Engineer: How can a nanobody grip a surface where hydrophobic side chains lie among glutamates, whose charges are costly to bury? That is the problem at this site on a bacterial N-(5'-phosphoribosyl)anthranilate isomerase.

Target: MAKVKICGITNLEDALLSQELGADFLGFILYPKSQRYINLEEAIKIKKHLKIPTVGVIVNEPLNTVKELLNYFDFIQLHGDEDCTYSISNRIIKVFRVKDKLPDIEKCWDENLILFDTLSDKYGGTGKSFNWNILKTLKRNFFVSGGLNEENVQHLKDIKPYAVDVASGVEEKPGKKNPDKLEKFIKRAKAL

Starting nanobody: QVQLAESGGGLVQPGGSLRLSCSASGGISGIPVMGWYRQAPGKQRELVASISFILTDGTNYADSVKGRFTISRDNVEKRVYLEMNNLKPEDTAVYYCNAFTPNGDYWGQGTQVTVSS

Analyst: Every structure and outcome here comes from computation rather than measurement. Numbering runs sequentially along each chain, following no antibody scheme.

Engineer: Take P32A, I54L and F100L. Binder P32 in CDR1 touches target Y72; I54 in CDR2 meets target L40, T65, E68, L69 and Y72; F100 in CDR3 covers target E41, I44 and K45.

Analyst: Predicted affinity rises, making this the current lead. A32 and L100 both gain backbone hydrogen bonds to target Y72, while L54 keeps most of its predecessor's neighbours. Better anchoring around that tyrosine may help, but the credit is shared.

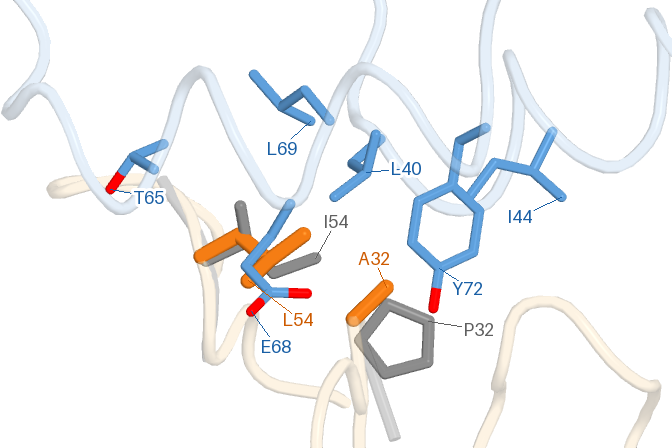
I54L and P32A near target L40, E68 and Y72, with old side chains gray, new ones orange and target residues blue. Each close-up shows one of several predicted models, with close polar atoms joined by dashes; a bond that most other predictions lack is treated as absent in the text.

Engineer: What about A32Y with L55R? A32 holds target Y72, and L55 rests against target L40 and E61.

Analyst: Predicted affinity falls sharply. No reliable binding arrangement emerges, so crowding at 32 and charge burial at 55 are only guesses.

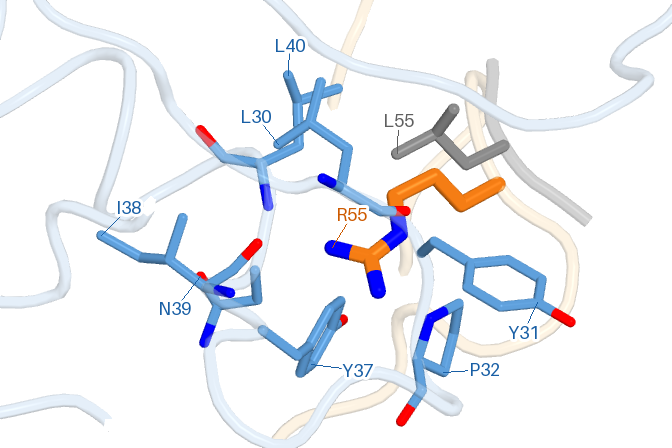
L55R overlaid on the earlier design's pose, near target L30, Y37 and L40.

Engineer: And T56S? The threonine hydrogen-bonds to target E61.

Analyst: It is predicted to be helpful and joins the current lead. Serine makes no lasting target contact, and binder L54 loses target L69, so the contacts don't explain the gain.

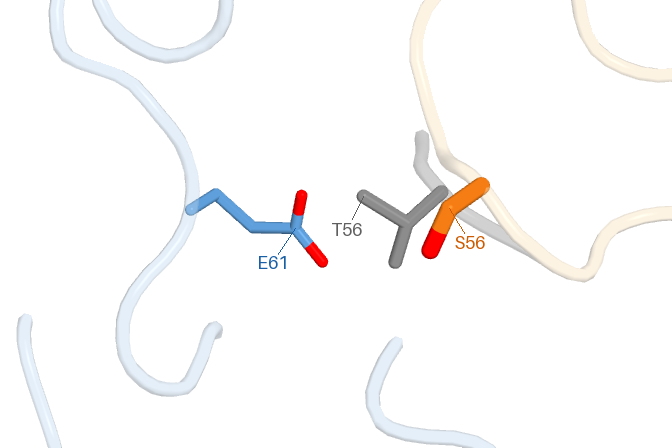
T56S beside target E61.

Engineer: Binder D57 lies against target P32. What does D57L do?

Analyst: Predicted affinity decreases. Leucine still meets the proline, but binder L55 loses target L30, suggesting a disturbed loop.

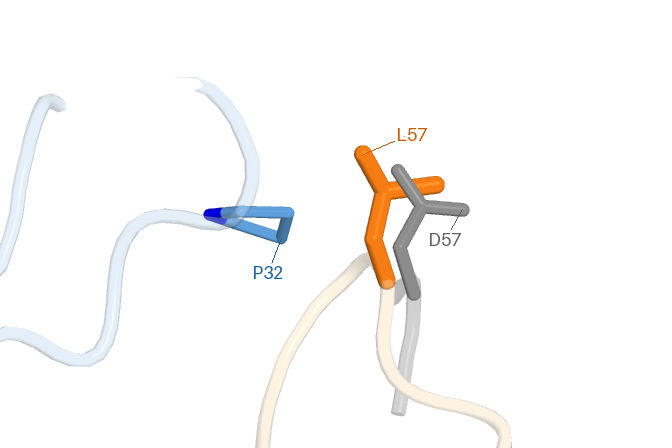
D57L beside target P32.

Engineer: Consider G30D and L54Y. G30's backbone bonds to target Y72; L54 nestles among target L40, E68 and Y72, its backbone bonded to T65.

Analyst: This variant is predicted to be very harmful, and its placement is uncertain. Tyrosine may be too large, or aspartate unwelcome near an acidic surface.

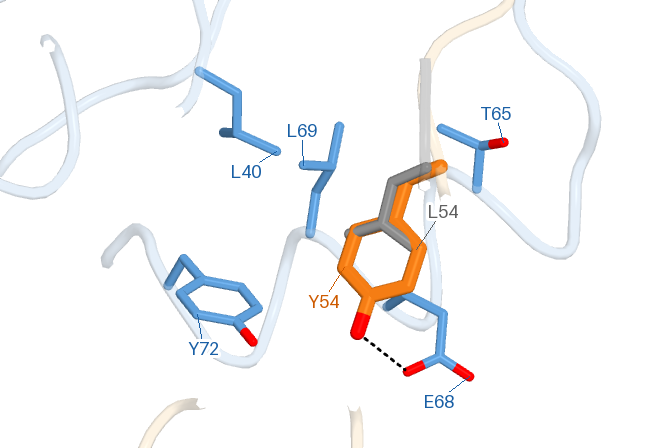
L54Y near target L40, E68 and Y72.

Engineer: How about I31Y, S50R and L100Y? I31 grazes target Y72, S50 hydrogen-bonds to target E41, and L100 leans on that glutamate.

Analyst: There is a large fall in predicted affinity, with no dependable model of the complex. Three larger side chains may overcrowd the interface, even though arginine could complement glutamate.

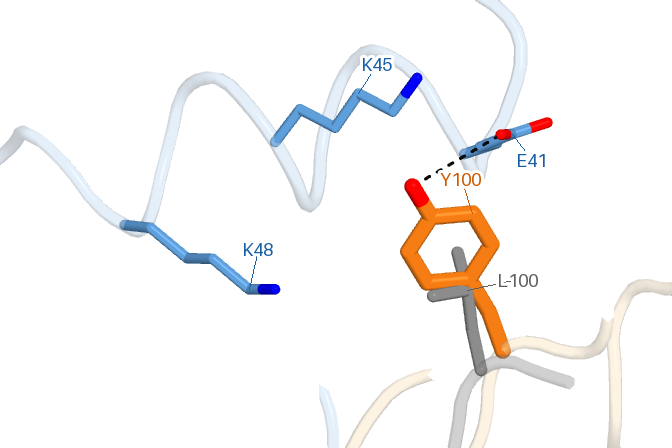
L100Y near target E41, K45 and K48.

Engineer: What of F53L with D57G? F53 has no stable target partner, and D57 touches target P32.

Analyst: Predicted affinity increases, and both mutations enter the current lead. G57's backbone bonds to target Y37, and binder framework residue N60 bonds to target N39 and E41, although binder D105 loses a salt bridge to target K48. Glycine's flexibility may let the loop settle, but F53L could also contribute.

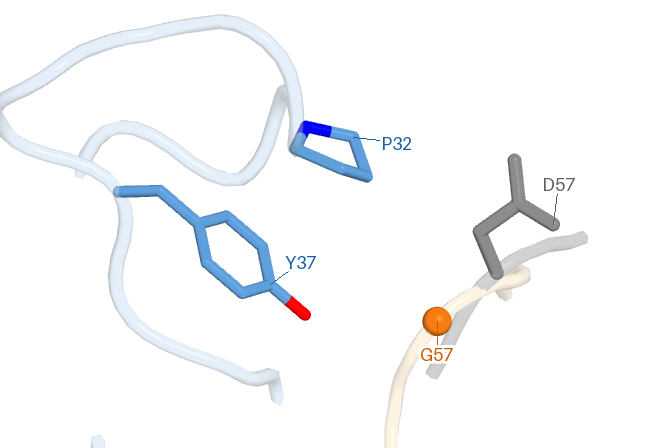
D57G near target P32 and Y37.

Engineer: Now L54I, P102L and D105E. L54 contacts target L40, E68 and Y72, P102 meets target N71 and Y72, and D105 has no regular partner.

Analyst: Predicted affinity decreases greatly. I54 adds target L69 and a backbone bond to T65, L102 keeps the same neighbours, and E105 pairs with target K45. However, binder N60 loses both bonds and L100 loses its bond to target Y72, which may outweigh the additions.

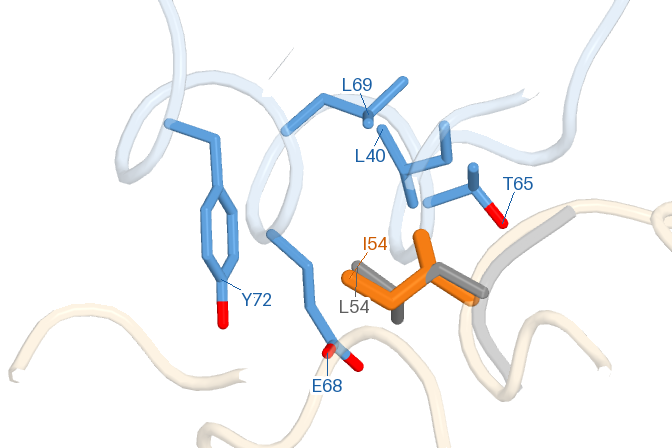
L54I among target L40, T65, L69 and Y72.

Engineer: And S50D with L55F? S50 bonds to target E41, while L55 sits among target L30, L40, E61 and L69.

Analyst: The pair is predicted to be strongly harmful. Without a trustworthy pose the cause is speculative, but aspartate could repel E41, and phenylalanine may fit poorly.

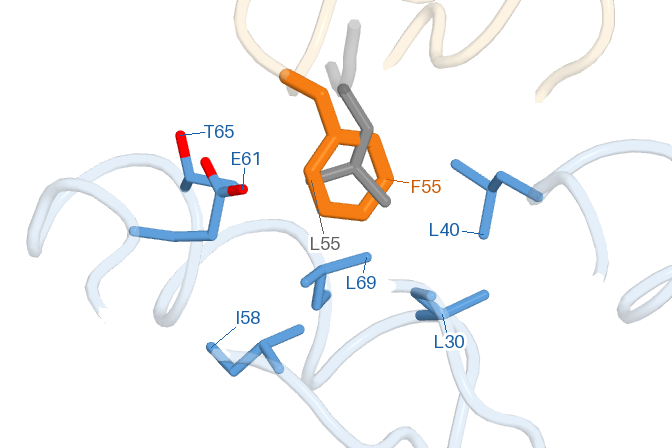
L55F near target L30, L40, E61 and L69.

Engineer: What happens with G30L, A32I and S52L? G30 and A32 make backbone bonds to target Y72, and S52 skims target L40.

Analyst: Predicted affinity falls steeply, and the binder finds no convincing position. These residues may need to stay small for the backbone to approach.

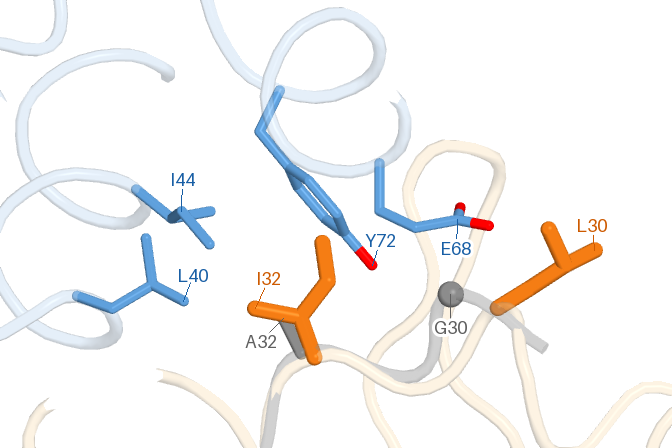
A32I and G30L overlaid on the earlier design's pose, near target L40, I44 and Y72.

Engineer: What about L54I alone, replacing the leucine against target L40, E68 and Y72?

Analyst: By itself it is predicted to be very harmful. Isoleucine adds target L69 and the T65 bond, but binder N60 loses both bonds and L100 leaves target I44. Branching nearer the backbone may shift how the whole binder sits.

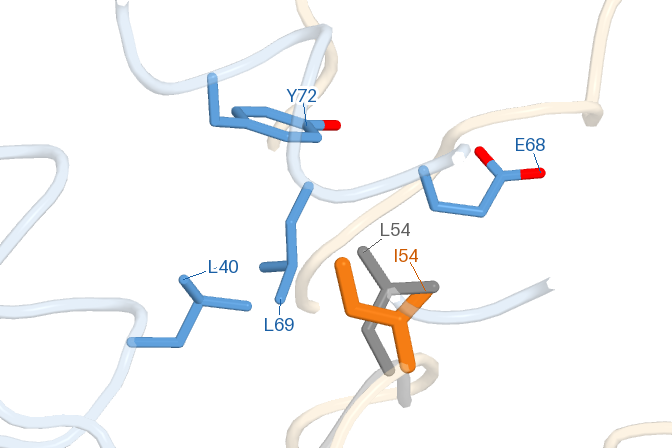
L54I among target L40, E68, L69 and Y72.

Engineer: Take S50Y and T101F. S50 bonds to target E41, and T101 brushes target Y72.

Analyst: A large decrease in predicted affinity follows. Y50 lies against target N39 and E41 and bonds to N39, while F101 still only brushes Y72. Tyrosine gives up serine's bond and may displace binder N60, which loses N39.

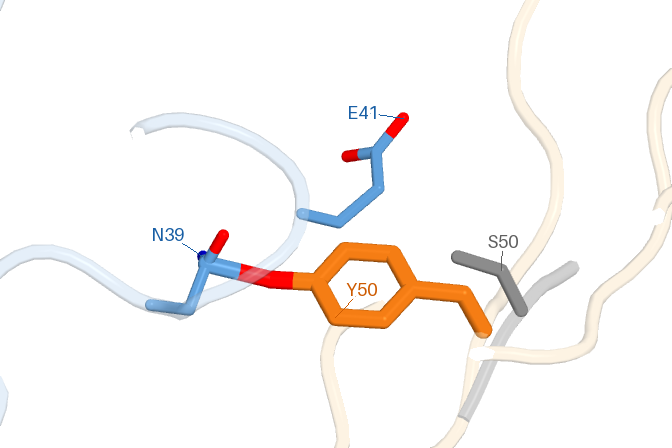
S50Y beside target N39 and E41.

Engineer: And L54F, where leucine meets target L40, E68 and Y72?

Analyst: Predicted affinity falls markedly. The ring keeps those neighbours and adds L69, so the contacts offer no explanation; its shape may simply suit the site less.

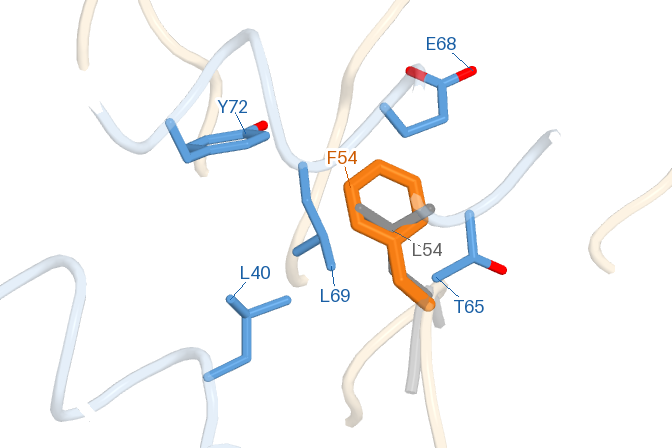
L54F among target L40, E68, L69 and Y72.

Engineer: How do L54I, L55F and G57R fare together? Both leucines touch the patch around target L40, and G57 bonds to target Y37.

Analyst: They are predicted to be highly harmful. I54 adds target L69 and F55 adds T65, but R57 holds nothing steadily and binder N60 loses target E41. L54I is damaging alone, so the others' share is unclear.

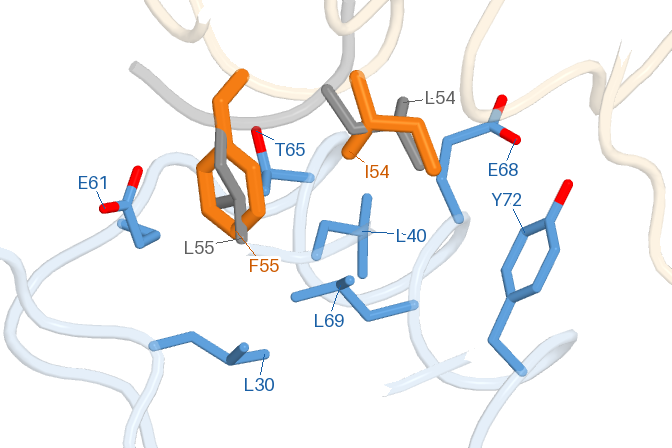
L55F and L54I near target L30, L40, T65 and L69.

Engineer: What about G30R, G57S and P102L? The glycines bond to target Y72 and Y37 respectively, and P102 rests on target N71 and Y72.

Analyst: Predicted affinity falls. L102 keeps its neighbours, but R30 only grazes target Y72 and S57 target P32. Binder A32 and N60 also lose their bonds, suggesting that replacing the glycines unsettles the loops.

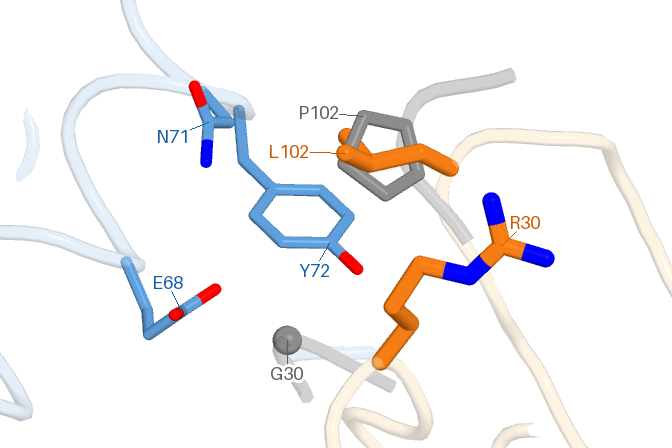
P102L and G30R near target E68, N71 and Y72.

Engineer: Which design is best overall?

Analyst: The current lead, carrying P32A, F53L, I54L, T56S, D57G and F100L, with predicted affinity far above the start.

Final nanobody: QVQLAESGGGLVQPGGSLRLSCSASGGISGIAVMGWYRQAPGKQRELVASISLLLSGGTNYADSVKGRFTISRDNVEKRVYLEMNNLKPEDTAVYYCNALTPNGDYWGQGTQVTVSS

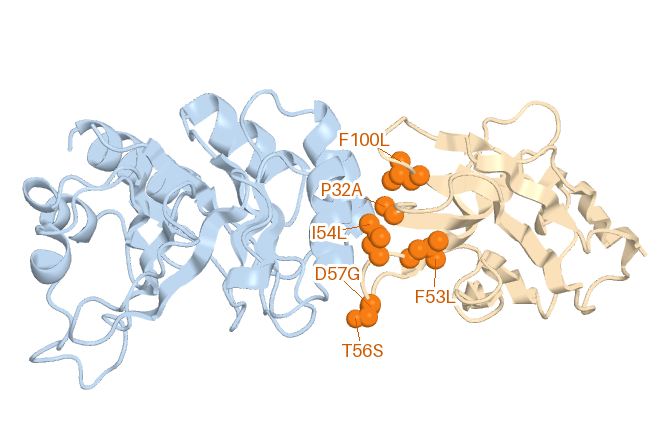
The final complex, with the target pale blue, the binder pale orange and side chains that differ from the start as orange spheres.

Engineer: So what does this target want from a binder?

Analyst: The predictions favor leucines at binder 54 and 55 against the patch around target L40. The evidence is clearest at 54, where isoleucine and phenylalanine each fare much worse despite touching more. Target Y72 is held by backbone bonds from binder G30, A32 and L100, with P102 alongside. At the polar edge, binder S50 and N60 bond to target E41, N60 also reaches N39, and G57 bonds to target Y37.

The predictions also favor keeping binder 30, 32, 50 and 57 small and avoiding bulk or charge there, though that evidence comes mostly from combined mutations. Extra packing appears to be a poor trade when it costs those hydrogen bonds.